# Side-chain swaps in a minibinder against a PqqD family protein

The target was a PqqD family protein from Rhizobiaceae.

Target sequence: MPSSISELRQEAGSELNTLWEKSDTVLWAFTSDGIVLHNFTQGICLELDATAHVVWSYLDGRHSTKDIAEKLCELPARGDSSPDGNSAFVIKVIGELLAGGFIRSRQ

Starting minibinder: QSVRPANSNGKVAFSIYAEGGKIYAQNWIFDEDTQTFTPDGEPEEIDADEEEAEELSRRYNAAMSKEDGEELAAEYAPEAFEEWLNQ

Predicted structure:
């Protein structure tokens, strides 16, 4: 149970600083227009669009959620996206990948 | 929309990976009955040594785009990749 509002904010902020890495049970493959992730222990396949593909490419155990959102802000195709919008997008993509067992937190 | 269940249409996919000190190329095809990509034939073992397989594993895990994956396929399994492209 958090004892203060500062602790609640710190706990929420730590999610943005979490490092992510790809699960060992995932094979990725490419098609003519994108990539497909296959988690062979879960039997789940996901297709990624170009922007989600960029997020996936940074899940190497060395980038946090926040780091990846900053990388998205640097892309020409996302030049009119807000930093808050990119953070929300990254959080959503990571949540979906985590739910399917495609990634895990490092730590 | 950006992350979605695989869409059927006989979609094909290609992967290259290292396992057990060896390099493999594997074709995949979407199977509407299982709603997953299934192997399209046996994996093809690529002539390589253990050091090449370890390097591929590092580069595969570090791949940051579809284009990086295509480069790896062209570098390590050019014949298998060319066959996949021509189907």
């Amino acid at each position: 149970m958090p004892s203060s509002i500062s602790e609640l904010r710190q706990e929420a902020g730590s999610e943005l600083n979490t490092l992510w890495e790809k699960s060992d049970t995932v094979l990725w493959a490419f098609t003519s227009d994108g990539i497909v992730l296959h988690n062979f222990t879960q039997g789940i396949c996901l297709e990624l669009d170009a922007t989600a593909h960029v997020v996936w490419s940074y899940l190497d155990g060395r980038h946090s959620t926040k780091d990846i959102a900053e990388k998205l802000c640097e892309l020409p195709a996302r030049g009119d996206s807000s930093p808050d919008g990119n953070s929300a997008f990254v959080i959503k993509v990571i949540g979906e990948l985590l739910a399917g067992g495609f990634i895990r937190s490092r730590q | 929309q950006s992350v979605r269940p695989a869409n059927s249409n006989g979609k094909v996919a290609f992967s290259i990976y290292a396992e057990g000190g060896k390099i493999y190329a594997q074709n995949w095809i979407f199977d509407e009955d299982t709603q997953t990509f299934t192997p399209d034939g046996e994996p093809e073992e690529i002539d390589a040594d253990e050091e090449e397989a370890e390097e591929l594993s590092r580069r595969y895990n570090a791949a940051m785009s579809k284009e990086d994956g295509e480069e790896l396929a062209a570098e390590y399994a050019p014949e298998a990749f060319e066959e996949w492209l021509n189907q």

Every structure and outcome below was predicted by computer rather than measured.

## Candidate 1: S15M

S15M performed about as well as the starting design in silico and was not kept. The serine, on the binder's second strand, lay against target A29. Methionine also reached target L27, but that extra nonpolar contact brought no clear benefit.

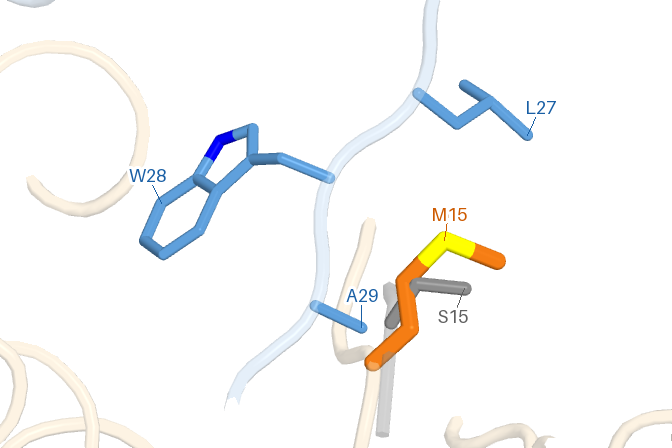
S15M, with the old side chain in gray, the new one in orange, and target L27, W28 and A29 in blue. Each close-up shows one of several predicted models, with close polar atoms joined by dashes; the description keeps to bonds found in a majority of the models.

## Candidate 2: R4M

R4M underperformed the starting design in silico. On the binder's first strand, arginine had held target E47 through both a backbone hydrogen bond and a salt bridge. Methionine made no consistent contact, and binder F37 lost its packing against target C45. The charge pair may have helped hold the backbones together.

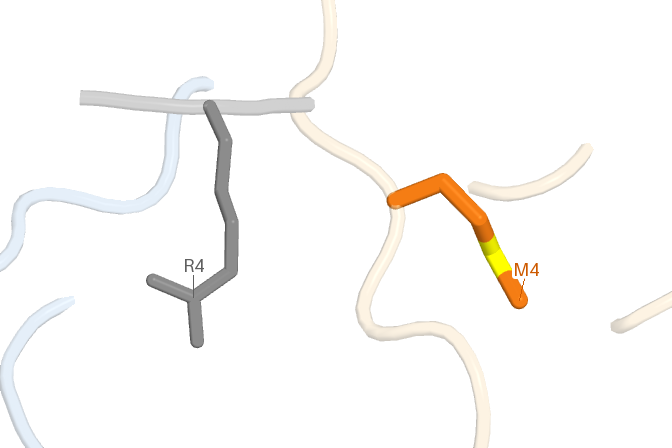
R4M, with the earlier binder superimposed on the new pose.

## Candidate 3: K11G+K66E

K11G+K66E underperformed by a wide margin in silico and could not be placed reliably on the target. Binder K11, in a loop, had formed a salt bridge with target E47, while K66 on the second helix lay along target F30 and S32 through I35. Glutamate might be repelled by target D33, though either swap could have been responsible.

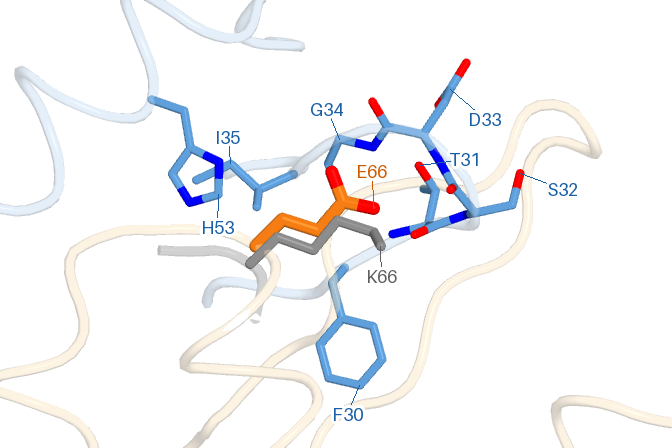
K66E overlaid on the earlier pose, beside target F30 through I35 and H53.

## Candidate 4: F14Y

With F14Y, the binder heavily underperformed in silico. The second-strand phenylalanine had rested against target F30 while their backbones shared a hydrogen bond. Tyrosine adds only a hydroxyl, yet the binding pose became uncertain, suggesting little room for extra bulk or polarity at the ring's tip.

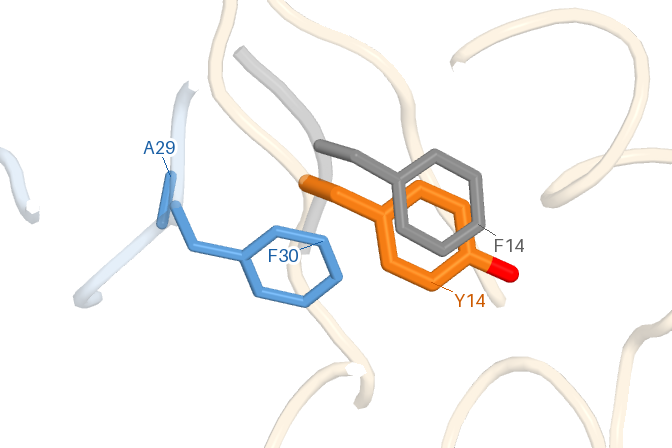
F14Y placed on the earlier pose, with target A29 and F30.

## Candidate 5: F14T+T36V

F14T+T36V greatly underperformed the running best in silico, leaving no dependable pose. Threonine removed the binder's ring from beside target F30, whereas T36, on the binder's fourth strand, had only grazed target G43 and C45. The missing ring seems the likelier cause, but neither swap was tested alone.

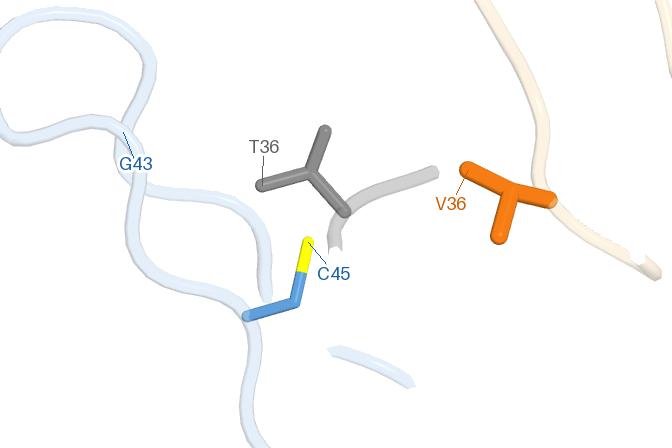
T36V overlaid on the earlier pose, near target G43 and C45.

## Candidate 6: T36I+F81I

In silico, T36I+F81I underperformed severely, and its placement was unresolved. F81, on the binder's third helix, belonged to the cluster surrounding target F30, where a branched isoleucine may substitute poorly for a flat ring. Losing the hydroxyl at binder position 36 could also have mattered.

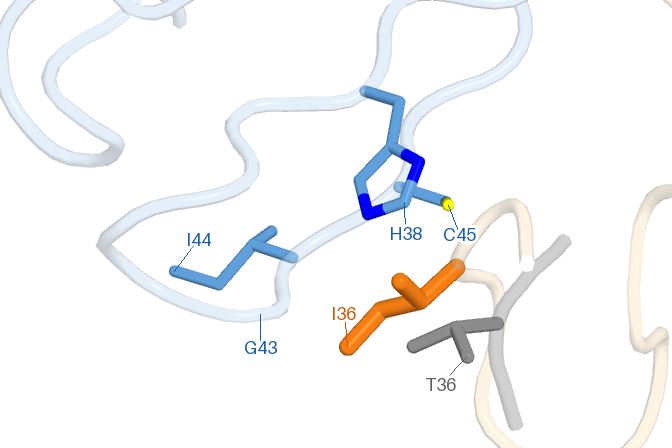
T36I on the earlier pose, with target H38, G43, I44 and C45.

## Candidate 7: A6Q+A13V

The pair A6Q+A13V underperformed sharply in silico. Binder loop residue A6 had made a backbone hydrogen bond with target C45 and nestled against C45 and E47; binder A13 had skimmed target A29 through T31. The larger side chains may have caused crowding, but there was no trustworthy pose to check.

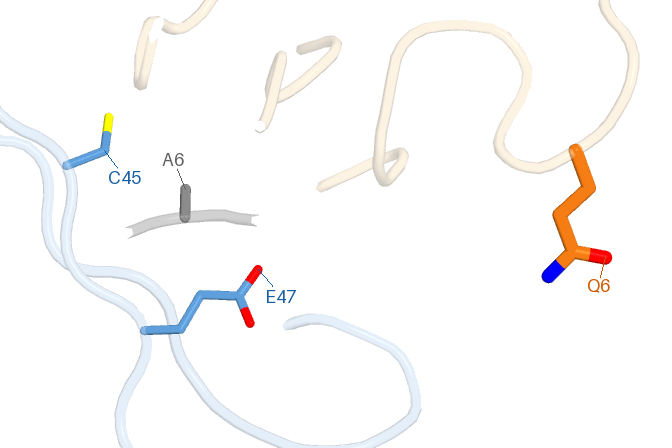
A6Q superimposed on the earlier pose, beside target C45 and E47.

## Candidate 8: V3Y

V3Y underperformed the running best in silico. The first-strand valine had sat among target L46, L48, V93 and E96, where tyrosine found no stable contact, probably because of its size. Binder S2 also lost its hydrogen bonds to target D49 and its contact with F89. New packing between binder F37 and target T31 did not compensate.

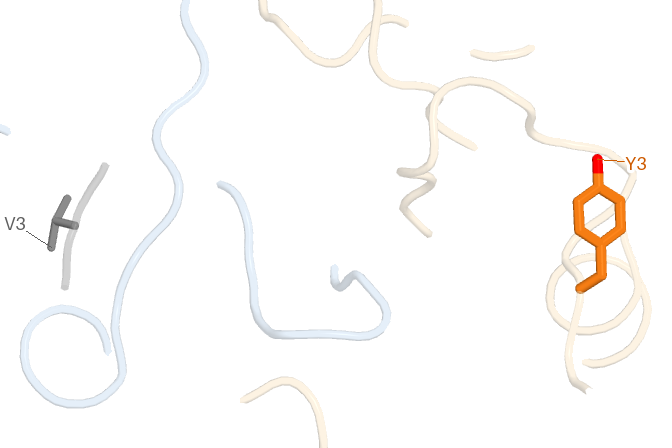
V3Y, with the earlier binder aligned to the new pose.

## Candidate 9: N7T+F37Y

Together, N7T+F37Y strongly underperformed in silico and yielded no convincing arrangement on the target. Binder loop residue N7 had hydrogen-bonded through its backbone to target E47, and F37 on the fourth strand had covered target V36 and C45. A hydroxyl might be unwelcome on that nonpolar patch, although the effects could not be separated.

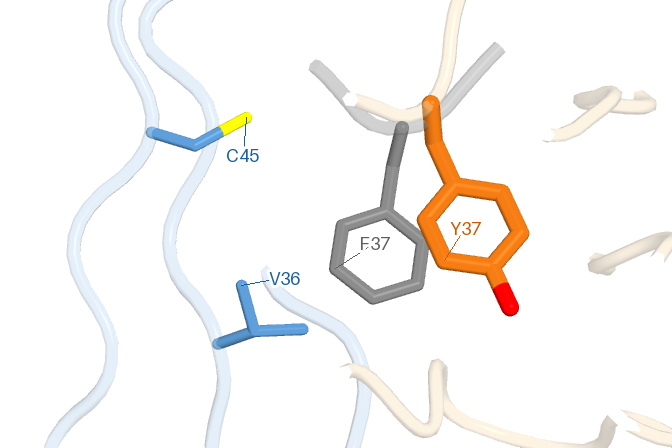
F37Y beside target V36 and C45.

## Candidate 10: V3I

V3I roughly matched the running best in silico and was not carried forward. Isoleucine retained the valine's partners and also reached target A52 and L97. This largely hydrophobic pocket apparently accepted a slightly larger aliphatic group without rewarding it.

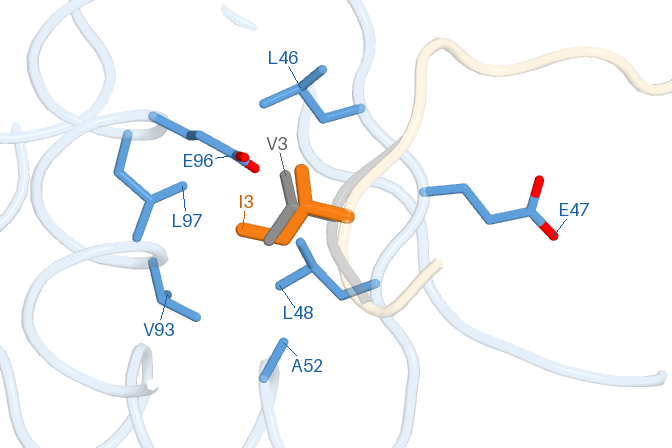
V3I among target L46, L48, A52, V93, E96 and L97.

## Candidate 11: V12E+S15E

V12E+S15E underperformed by a large margin in silico, with no reliable pose. On the binder's second strand, V12 had brushed target F30 and T31, and S15 had met target A29. Carboxylates near this mostly nonpolar stretch would probably be costly to bury, though which mattered more is unknown.

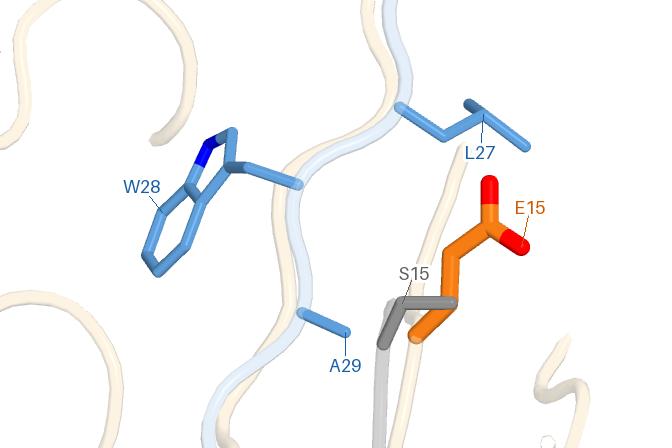
S15E overlaid on the earlier pose, with target L27, W28 and A29.

## Candidate 12: M64Q+W84F

M64Q+W84F far outperformed the starting design in silico and became the running best. In a binder loop, methionine had simply leaned on target S57 and Y58; glutamine hydrogen-bonded to both and packed against V54. An amide plausibly suits these hydroxyl-bearing residues better.

On the binder's third helix, W84 had touched target F30 and T31, and the smaller phenylalanine retained F30. Binder K66 also gained a hydrogen bond to the backbone of target S32. The gain belongs to the pair, since neither swap was isolated.

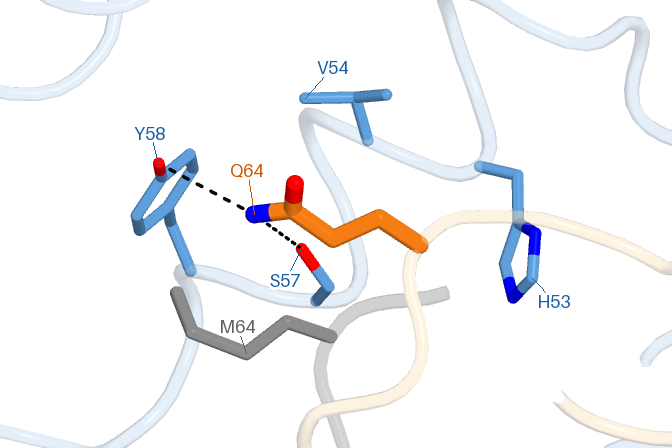
M64Q with target H53, V54, S57 and Y58.

## Candidate 13: Y60W

Added to M64Q+W84F, Y60W outperformed the running best in silico and was kept. On the binder's first helix, tryptophan preserved the tyrosine's hydrogen bonding and packing with target W28 while extending to target F30. The indole probably helped by offering a broader surface while still donating a hydrogen bond.

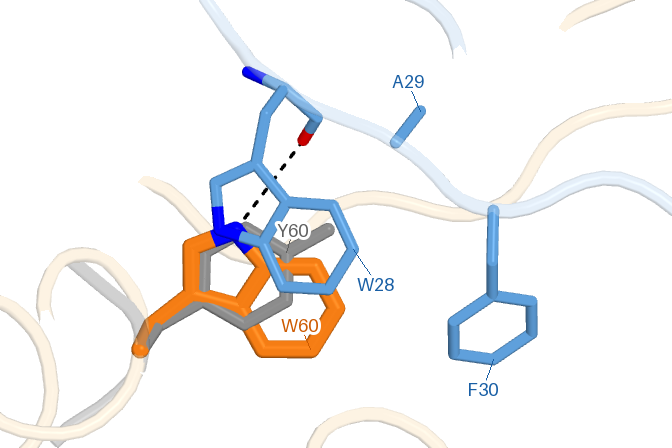
Y60W beside target W28, A29 and F30.

## Candidate 14: V3Y

V3Y, now made on M64Q+W84F+Y60W, greatly underperformed in silico. Tyrosine lay against target E47 instead of occupying the valine's pocket. Binder S2 lost its hydrogen bonds to target D49, and binder R4 its salt bridge to target E47, suggesting that the oversized ring displaced its neighbors.

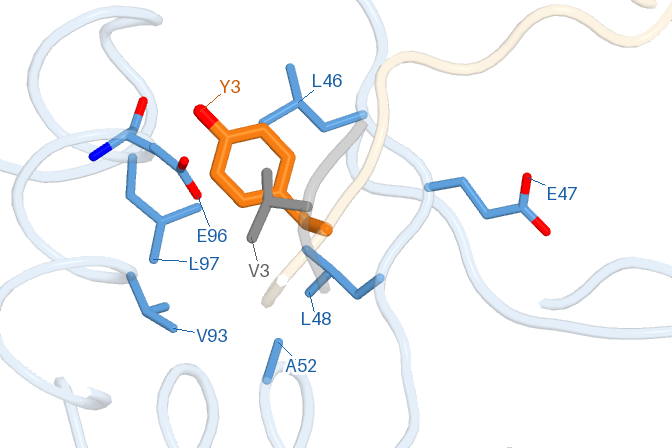
V3Y with target L46, E47, L48, V93 and E96.

## Candidate 15: A13K

A13K made little difference in silico and was left behind. Lysine turned a glancing second-strand contact into packing against target A29. Meanwhile, binder N7 lost its hydrogen bond to target E47 and binder F37 came off target V36, so gains and losses may have canceled.

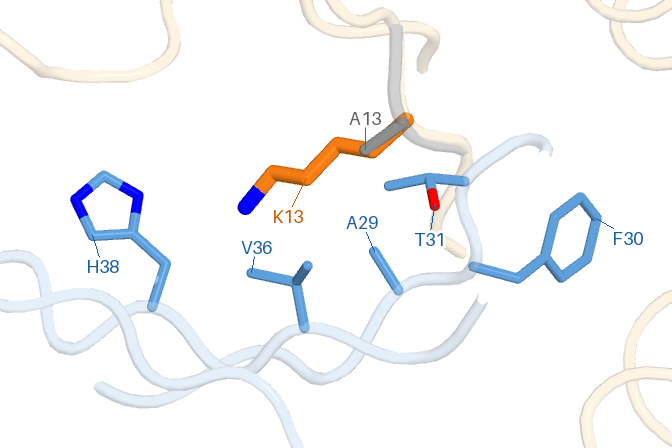
A13K near target A29, F30, T31, V36 and H38.

## Candidate 16: V3L+S15G

V3L+S15G came out about level in silico, so the running best stood. Leucine kept target L48 and V93 and reached L97, giving up L46 and E96. Glycine lost the serine's hydrogen bond to the backbone of target W28 and most of its contact with A29. That bond seemed dispensable, at least in this pairing.

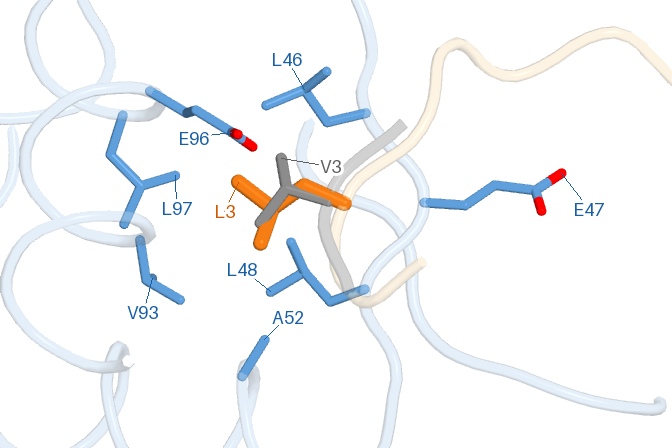
V3L among target L46, L48, V93, E96 and L97.

## Candidate 17: W60N

With W60N, the design underperformed substantially in silico. Asparagine still touched and hydrogen-bonded to target W28 but did not reach F30. Binder A63 lost its backbone hydrogen bond to target H53 and binder F84 its contact with target T31, although binder A6 gained packing against target E47. A small polar group apparently could not replace the aromatic surface.

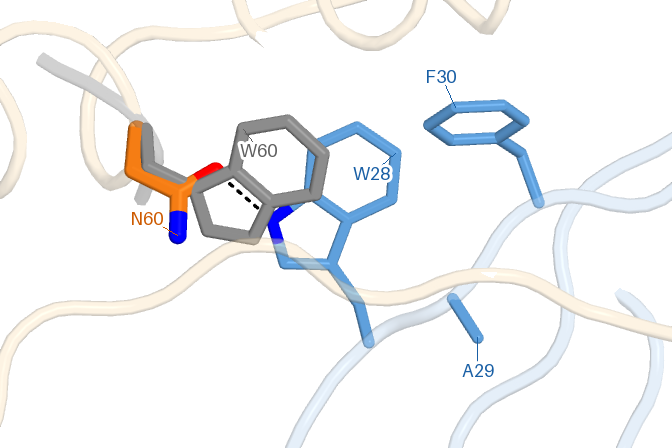
W60N with target W28, A29 and F30.

## Candidate 18: S15Q

S15Q underperformed the running best by a wide margin in silico. Glutamine kept the serine's contacts and added target L27, while target E47 gained a salt bridge with binder K11 and lost its hydrogen bond with binder N7. These contacts do not explain so large a drop. Since methionine had been tolerated earlier, a long polar side chain may be the difficulty, rather than length alone.

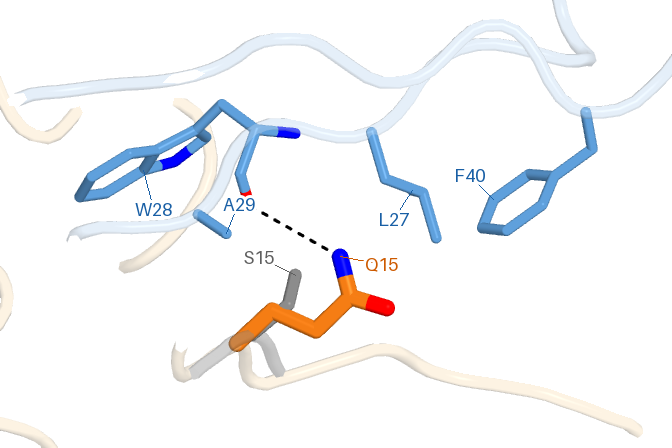
S15Q beside target L27, W28, A29 and F40.

## What this target wants from a binder

The best design overall was candidate 13, carrying Y60W+M64Q+W84F. It far outperformed the start in silico, with a confidently predicted interface.

Final sequence: QSVRPANSNGKVAFSIYAEGGKIYAQNWIFDEDTQTFTPDGEPEEIDADEEEAEELSRRWNAAQSKEDGEELAAEYAPEAFEEFLNQ

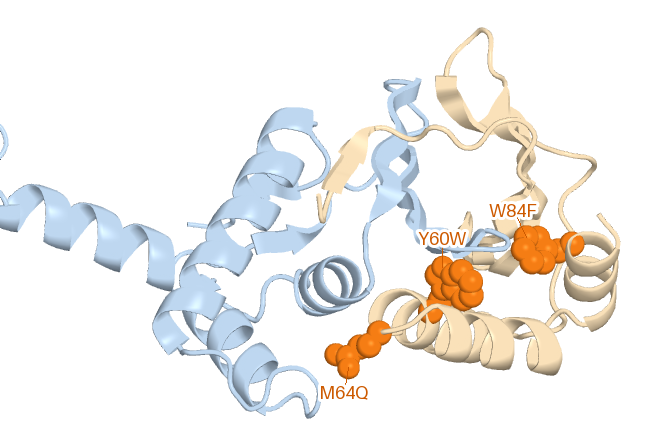
The final complex, with the target in pale blue, the binder in pale orange, and the Y60W+M64Q+W84F side chains as orange spheres.

The predictions favor surrounding target F30 with aromatic rings, here binder F14, W60, F81 and F84. Tryptophan at binder position 60, spanning target W28 and F30, was the only swap that helped on its own. They also favor binder Q64 as a hydrogen-bonding partner for target S57 and Y58, though it was only tested alongside W84F.

Along target C45 through D49, the predictions favor intact backbone pairing with binder S2, R4 and A6, including the arginine's salt bridge to target E47. Binder position 3 suits an aliphatic side chain, with valine sufficient, and serine is enough at position 15.

For predicted binding, the binder swaps to avoid are tyrosine at 3 or 14, methionine at 4, glutamine at 15 and asparagine at 60. Keeping binder A6, T36, F37, K66 and F81, and keeping glutamates off positions 12 and 15, also looks prudent, although that evidence came only from paired swaps.